# Tuning a nanobody against a bacterial ankyrin repeat protein

The starting design is a 113-residue nanobody (VHH) modeled against a bacterial ankyrin repeat domain-containing protein. Every complex described here is a computer model, and every outcome is a prediction drawn from those models, with nothing measured.

Target sequence: MVNREWLDATAAGDTTRVRALLDAGTNIDALDKHGQTALMNAARRGDAELVRLLVDRGANLDHTAKYRLTALMLAVINDRADVVRILVAAGADREMKGSKGHFARTPLQYAEEHGRAHLADILRSGT

Starting nanobody: EVQLVESGGGVVQPGGSLRLSCVASRITVGTHWMAWYRQTPGNQRDWLATILSEGGTRYADSVKGRFTVSRDNAKNTVYLQMNSLRPEDTALYYCRDVVKNYWGQGTLVTVSS

Predicted complex (target, then binder):
């Protein structure tokens, strides 16, 4: 069962509270009711500060949920350039494809097909 | 203004070692994500290694086991220890502050037999 305090703190982007919960032993990779980690949810909404904290504390970068989407892919889909750069510099898998429809692409393919050259540049170079 | 200055590049034979240094000013390397990249002519910069704010390290598969990133907070310096060098490691090597998006000017490493 996912800790409600964890869900509330990570949804709020409350990095002080998140640190305290991690220090107390909360599972950093705990899944919400949609099968998503805090890293995935932070990446989707563009919370770069929380993404950095979670990566610093050893969050699984390559966990997948529905349609085999990763945190990196969620950041690309939602045009979160700062998060894309952070996840690439952290060594996130850039080659994983989603499993269905328009998500059956690598992050780079998705960015190119949706005209997001700025994300494509980050994904090619790792810059 | 922030400056990152790489040094320690040179010519080395295959199997050799080099240690690169990146001295930073106007930022604190001990609290930032610092990374190493390399670039060969005609190609984009490739990510190699990152040292995270809390000391964790990440490596590209191509250098894992051979390269080690570290830092010395007292000297405000990040290092890349490169062992078991191969001709394909020949490149211009860059240090980067990932969060602030600052780059150094690069130091050249040549591995030739």
């Amino acid at each position: 069962m996912v800790n409600r305090e964890w869900l509330d703190a990570t949804a709020a982007g409350d990095t002080t509270r998140v640190r305290a919960l991690l220090d107390a032993g909360t599972n950093i990779d705990a899944l919400d009711k949609h099968g998503q980690t805090a890293l995935m949810n932070a990446a989707r909404r563009g919370d770069a500060e929380l993404v950095r904290l979670l990566v610093d504390r050893g969050a699984n970068l390559d966990h997948t949920a529905k349609y085999r989407l990763t945190a990196l892919m969620l950041a690309v889909i939602n045009d979160r350039a700062d998060v894309v750069r952070i996840l690439v510099a952290a060594g996130a898998d850039r080659e994983m494809k989603g499993s269905k429809g328009h998500f059956a692409r690598t992050p780079l393919q998705y960015a190119e097909e949706h005209g997001r050259a700025h994300l494509a540049d980050i994904l090619r170079s790792g810059t | 203004e922030v400056q990152l200055v790489e040094s320690g590049g040179g010519v080395v034979q295959p199997g050799g070692s080099l240690r690169l240094s990146c001295v930073a000013s106007r930022i604190t390397v001990g609290t930032h994500w610092m990374a190493w990249y390399r670039q060969t002519p005609g190609n984009q910069r490739d990510w190699l290694a990152t040292i995270l704010s809390e000391g964790g390290t990440r490596y590209a598969d191509s250098v894992k086991g051979r390269f080690t990133v570290s830092r010395d907070n007292a000297k405000n310096t990040v290092y890349l220890q490169m062992n078991s060098l191969r001709p394909e490691d020949t490149a211009l090597y860059y240090c980067r502050d990932v969060v602030k998006n600052y780059w150094g000017q690069g130091t050249l490493v040549t591995v030739s037999s």

Numbering runs sequentially along each chain and follows no antibody scheme. All mutations are in the nanobody.

The nanobody lies across helices and loops toward the target's C-terminal end. Trp33 of CDR1 rests on target Arg52, Val55, Asp56, Ile86 and Ala90. CDR2 gathers around target Asp56, CDR3 reaches target Arg52, Arg85 and Ala89, and framework residues meet target Ala89 and the tail that ends at Thr127. This design is the first lead, and each round mutates the best design so far.

## Round 1: Arg58Phe and Arg96Lys

Arg58 in CDR2 hydrogen-bonds to the backbone of target Val55 and touches target Ala90. Arg96 in CDR3 bonds to the backbone of target Gly126 and Thr127, close to the like-charged target Arg85.

The variant is predicted to bind far worse and has no reliable pose. Phenylalanine cannot make arginine's hydrogen bond, and lysine keeps the positive charge with fewer bonding options, so either could be responsible.

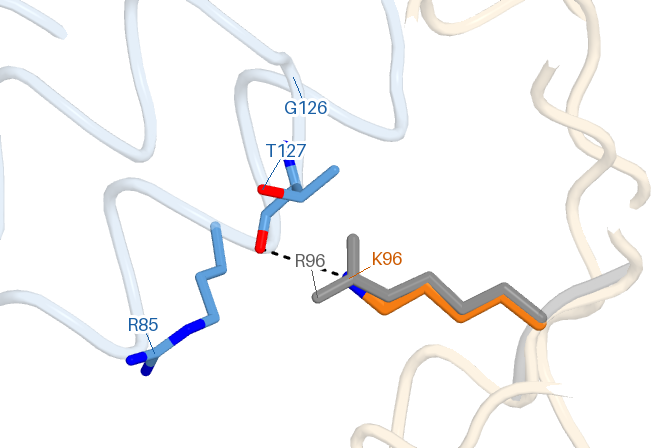
Arg96Lys near target Arg85, Gly126 and Thr127, with the old side chain gray, the new one orange and target residues blue. Dashes in these pictures mark polar contacts in a single prediction; only those that persist from model to model count as bonds in the text.

## Round 2: Glu54Asp and Arg58Asp

Glu54 in CDR2 forms a salt bridge with target Arg57, while Arg58 reaches the backbone of target Val55.

A large loss is predicted, and the complex cannot be modeled with confidence. Both side chains become shorter, and aspartate at 58 would face a backbone carbonyl with no hydrogen to donate.

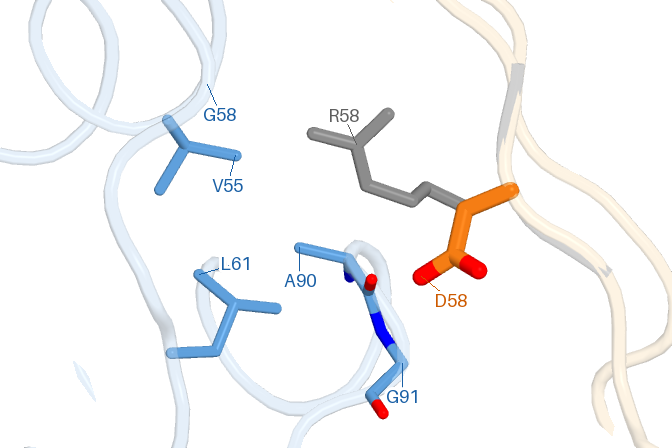
Arg58Asp, laid onto the earlier design's pose, near target Val55, Leu61 and Ala90.

## Round 3: Trp33Tyr and Ser53Pro

Trp33 spans the central helical patch and hydrogen-bonds to target Asp56. Ser53 in CDR2 bonds to that aspartate through both backbone and side chain.

This pair ranks far worse, with no dependable placement on the target. Tyrosine offers a smaller ring, and proline lacks both a backbone NH and a hydroxyl, so the hold on target Asp56 may suffer from both changes.

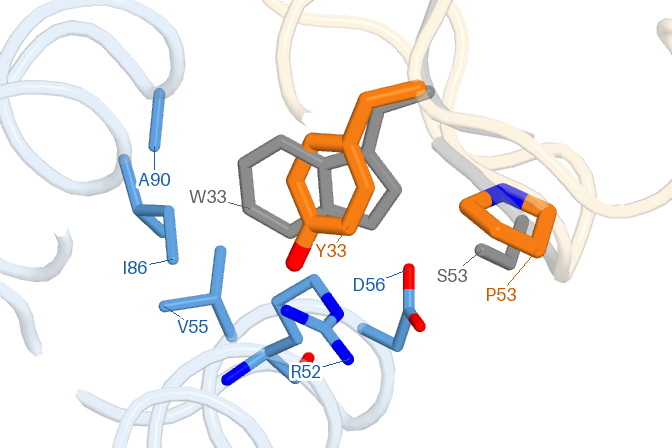
Trp33Tyr and Ser53Pro, laid onto the earlier design's pose, near target Arg52, Val55, Asp56, Ile86 and Ala90.

## Round 4: Arg96Thr

Arg96 hydrogen-bonds to the target's tail while lying against target Arg85.

The mutation is expected to enhance affinity, and this variant becomes the current lead. Thr96 makes no lasting target contact, and the nanobody's Tyr37 loses its bond to the tail. However, its Val99 backbone and Asn101 now engage target Arg85. Removing a nearby positive charge plausibly lets CDR3 settle against that arginine.

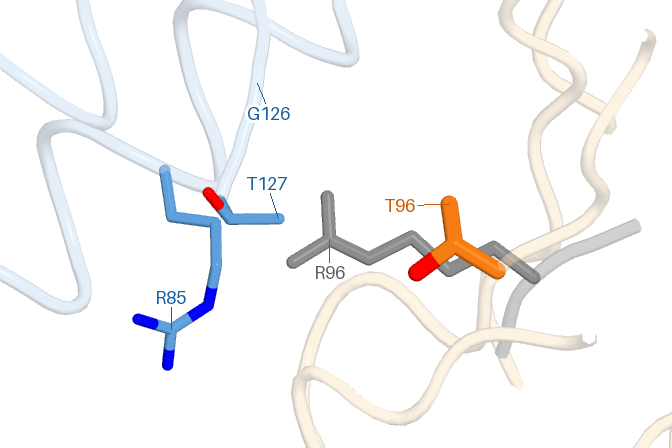
Arg96Thr near target Arg85, Gly126 and Thr127.

## Round 5: Leu52Gly

Leu52 in CDR2 leans on target Val55 and Asp56.

The variant is predicted to bind worse. Gly52 only grazes target Asp56, and although the loop finds new backbone bonds to it, the nanobody's Trp33 and Ser53 side chains lose theirs. Leucine may help hold its neighbors in place.

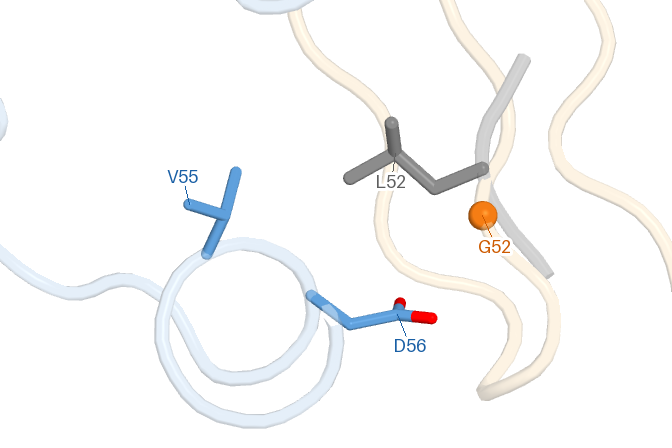
Leu52Gly near target Val55 and Asp56.

## Round 6: Thr50Arg

Thr50 in CDR2 hydrogen-bonds to the backbone of target Ala89.

The prediction is a large loss, without a credible pose. A long, charged side chain probably finds too little room against target Ala89 and Ala90.

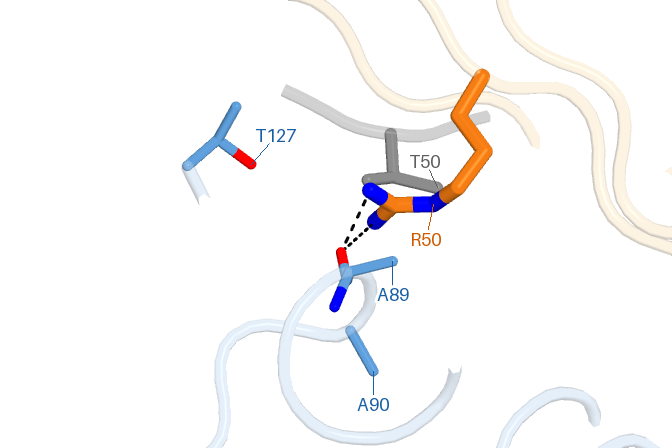
Thr50Arg near target Ala89, Ala90 and Thr127.

## Round 7: Glu54Thr

In the current lead, Glu54 pairs with target Arg19 but also sits near the negative target Asp56.

Predicted binding is essentially unchanged, so the lead stays. Thr54 rests against target Asp56, while the nanobody's Leu52 and the Ser53 backbone lose contacts. Giving up a salt bridge and relieving a repulsion may roughly cancel.

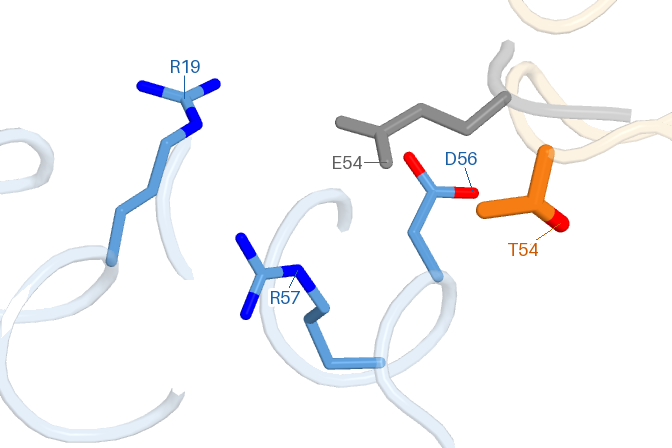
Glu54Thr near target Arg19, Asp56 and Arg57.

## Round 8: Thr50Asp and Glu54Val

Thr50 bonds to the backbone of target Ala89, and Glu54 bridges to target Arg19.

The variant ranks far worse and finds no convincing pose. Since position 54 has just tolerated a similarly sized neutral residue, suspicion falls on burying aspartate near a backbone carbonyl, though the pair leaves this unproven.

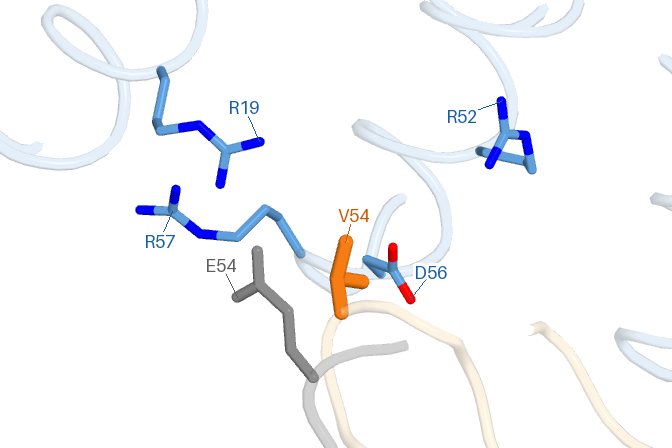
Glu54Val, laid onto the earlier design's pose, near target Arg19, Arg52, Asp56 and Arg57.

## Round 9: Ser53Phe and Val99Ala

Ser53 hydrogen-bonds to target Asp56, and the backbone of Val99 bonds to target Arg85.

These mutations are expected to reduce affinity sharply. Both positions keep their backbone bonds, with Phe53 lying against target Asp56 and Ala99 touching target Arg52. Losing the serine hydroxyl may matter, but the contacts do not fully explain so large a drop.

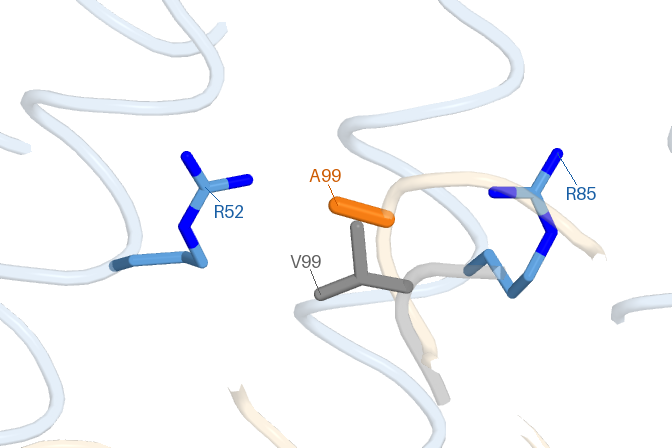
Val99Ala near target Arg52 and Arg85.

## Round 10: Leu52Trp and Asn101Gln

Leu52 covers target Val55 and Asp56, while Asn101 in CDR3 touches target Arg85.

Binding is predicted to be much worse, and the pose is uncertain. Tryptophan may crowd the helix, although the longer glutamine could also contribute.

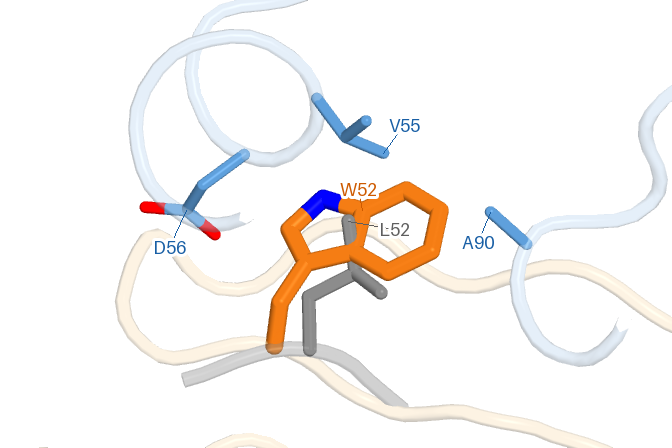
Leu52Trp near target Val55, Asp56 and Ala90.

## Round 11: Val98Glu

Val98 in CDR3 nestles against target Arg85 and Ala89, and its backbone bonds to that arginine.

This single change brings a large predicted loss and no trustworthy pose. Despite the nearby positive charge, the side chain probably occupies a nonpolar spot where a carboxylate is costly to bury.

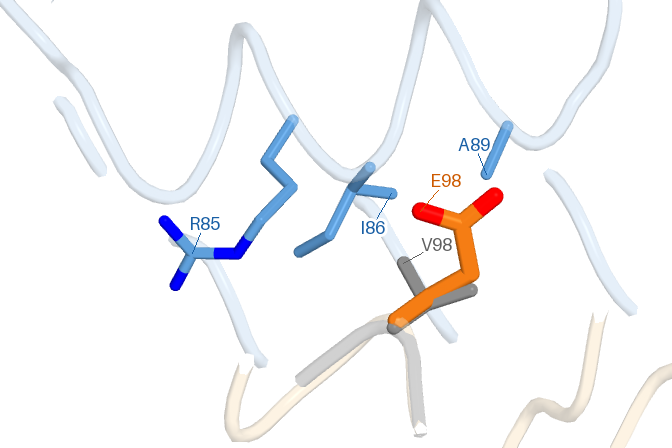
Val98Glu, laid onto the earlier design's pose, near target Arg85, Ile86 and Ala89.

## Round 12: Glu54Ile and Val98Ile

Glu54 pairs with target Arg19, and Val98 contacts target Arg85 and Ala89.

The combination ranks worse. Ile54 touches target Asp56, and Ile98 keeps target Arg85 but loses Ala89. The nanobody's Trp47 also loses its bond to target Ala89, suggesting that one or both mutations shift the seating.

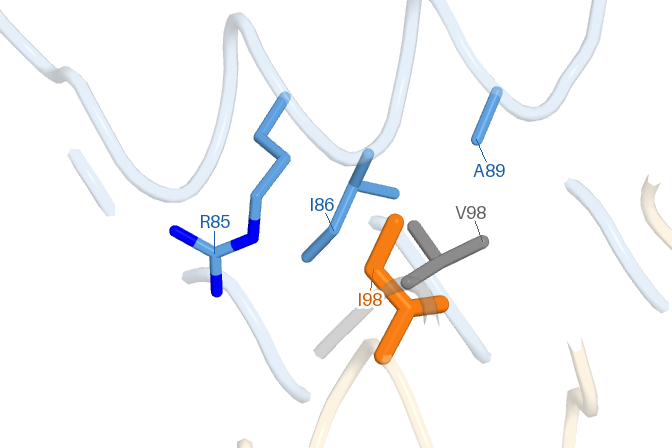
Val98Ile near target Arg85, Ile86 and Ala89.

## Round 13: Thr50Ile and Leu52Glu

Thr50 bonds to target Ala89, and Leu52 lies on target Val55 and Asp56.

The variant is predicted to bind far worse, with its placement unresolved. Glu52 would put a negative charge beside target Asp56, and isoleucine may be too large at 50.

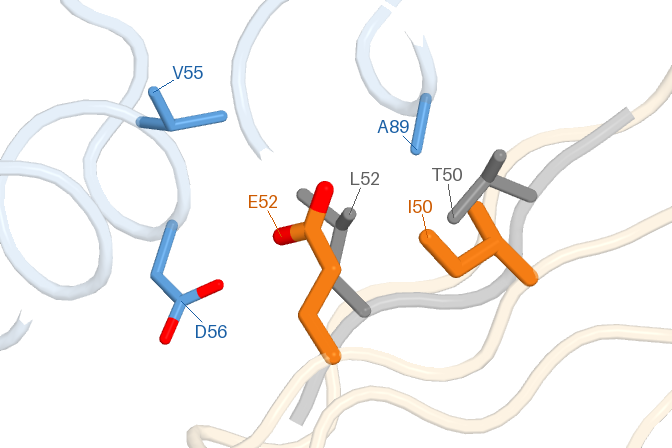
Thr50Ile and Leu52Glu near target Val55, Asp56 and Ala89.

## Round 14: Thr50Phe and Val99Tyr

Thr50 meets the backbone of target Ala89, while Val99 bonds through its own backbone to target Arg85.

Affinity is expected to fall steeply, and no reliable complex emerges. Either aromatic ring could obstruct the close approach that a smaller residue allows.

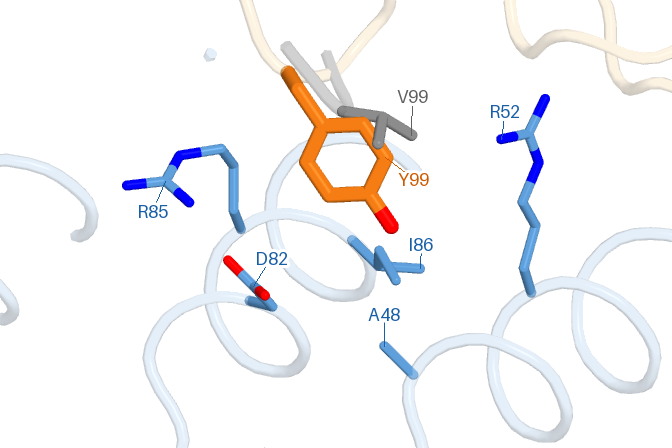
Val99Tyr near target Arg52, Asp82, Arg85 and Ile86.

## Round 15: Gly56Asn and Val99Asp

The nanobody's Gly56, in CDR2, has no persistent target contact. Val99 contributes a backbone bond to target Arg85.

The result is a predicted gain, and both mutations pass into the new lead. Asp99 forms a salt bridge with target Arg52, while Asn56 brushes target Asp56. The nanobody's Leu52 loosens its contacts, and its Glu54 releases target Arg19. The new charge pair is an appealing explanation, but neither mutation is tested alone.

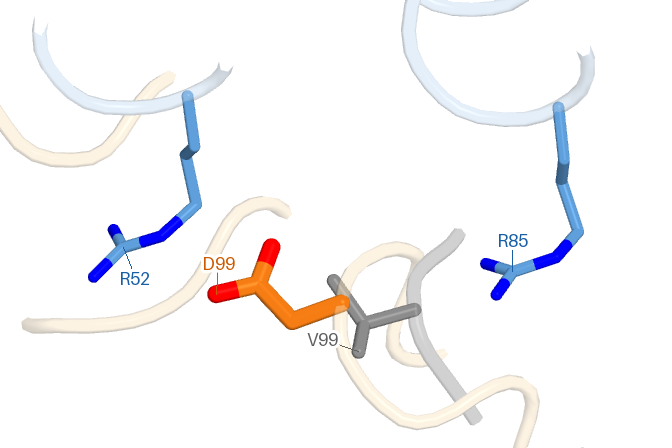
Val99Asp near target Arg52 and Arg85.

## Round 16: Thr50Val and Leu52Gly

Thr50 still bonds to target Ala89, while Leu52 now touches target Val55 and Asp56 only lightly.

Against the current lead, this variant ranks worse. Val50 rests on target Ala90 and Gly52 skims target Asp56, while the nanobody's Val98 loses contacts with target Arg85 and Ile86. Leu52Gly was unfavorable alone in round 5, making it the likelier cause.

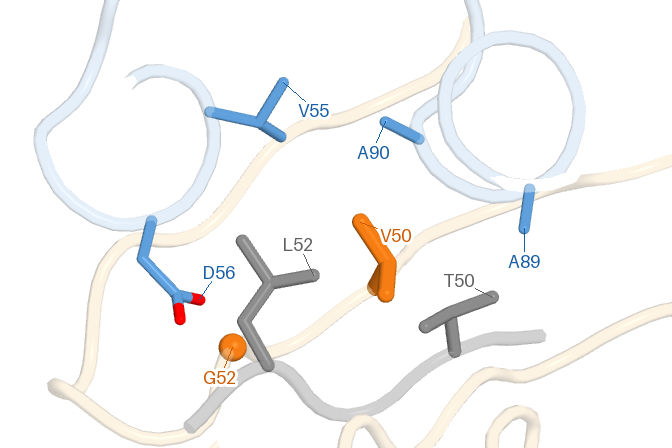
Thr50Val and Leu52Gly near target Val55, Asp56, Ala89 and Ala90.

## Round 17: Thr50Val and Thr96Arg

Thr50 has its bond to target Ala89, and Thr96 has no regular target partner. The second mutation restores the starting residue.

The variant is predicted to bind better and becomes the current lead with both changes. Val50 and the nanobody's Trp47 settle on target Ala90, and its Leu52 regains target Val55. Arg96 bonds to the backbone of target Thr127, now without crowding target Arg85. That may explain why an arginine worth removing in round 4 is acceptable here, though the gain belongs to the pair.

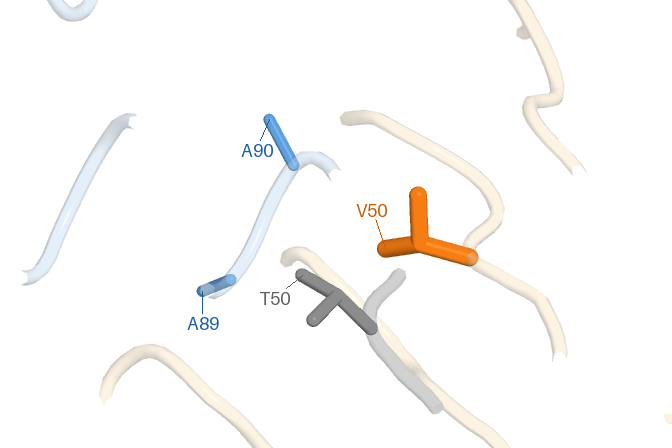
Thr50Val near target Ala89 and Ala90.

## Round 18: Trp33Asn and Asn56Gly

Trp33 still covers the central patch, and the nanobody's Asn56 now hydrogen-bonds to the backbone of target Asp56.

A large loss is predicted, with no well-defined pose. Asparagine cannot replace tryptophan's broad nonpolar surface, which probably matters most, although Asn56Gly also removes a bond.

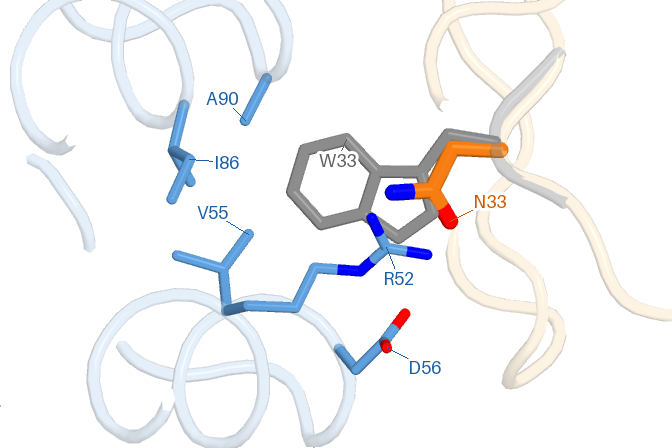
Trp33Asn, laid onto the earlier design's pose, near target Arg52, Val55, Asp56, Ile86 and Ala90.

## The final design

The best design is the lead from round 17. It differs from the start by Thr50Val, Gly56Asn and Val99Asp, has a confidently modeled interface, and is predicted to bind far better than the starting nanobody.

Final nanobody: EVQLVESGGGVVQPGGSLRLSCVASRITVGTHWMAWYRQTPGNQRDWLAVILSEGNTRYADSVKGRFTVSRDNAKNTVYLQMNSLRPEDTALYYCRDVDKNYWGQGTLVTVSS

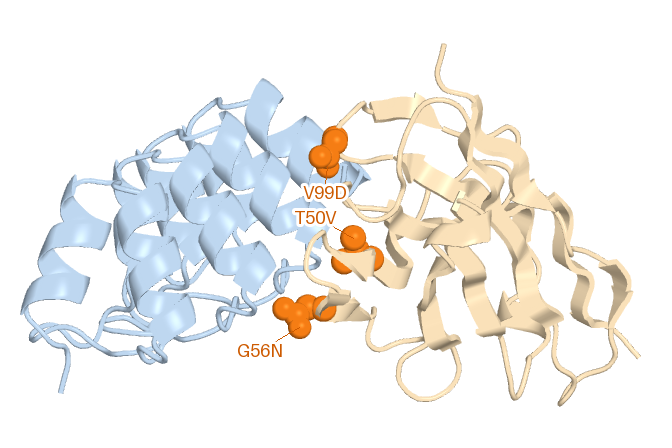
The final complex, with the target pale blue, the nanobody pale orange and the side chains that differ from the start as orange spheres.

## What this target wants

The predictions favor a broad aromatic anchor, Trp33, over target Val55, Ile86 and Ala90, with compact nonpolar side chains around it: Val50 on target Ala90, Leu52 on target Val55 and Val98 on target Ala89. Framework Trp47, Tyr37 and Trp103 extend the interface toward the target's tail.

Around this core, the favored design matches the target's polar groups. Asp99 pairs with target Arg52, and Glu54 with target Arg57, although threonine at 54 was tolerated in an earlier lead. Ser53 and Asn56 hydrogen-bond to target Asp56. Arg58 and Arg96 reach the backbone of target Ala59 and Thr127, respectively, with Arg96 apparently best kept clear of target Arg85.

The clearest changes to avoid are arginine at nanobody position 50, glycine at 52 and glutamate at 98. Paired mutations also argue, less directly, against shrinking Trp33, replacing Ser53 or Arg58, and putting bulky or acidic residues at 50 or 52.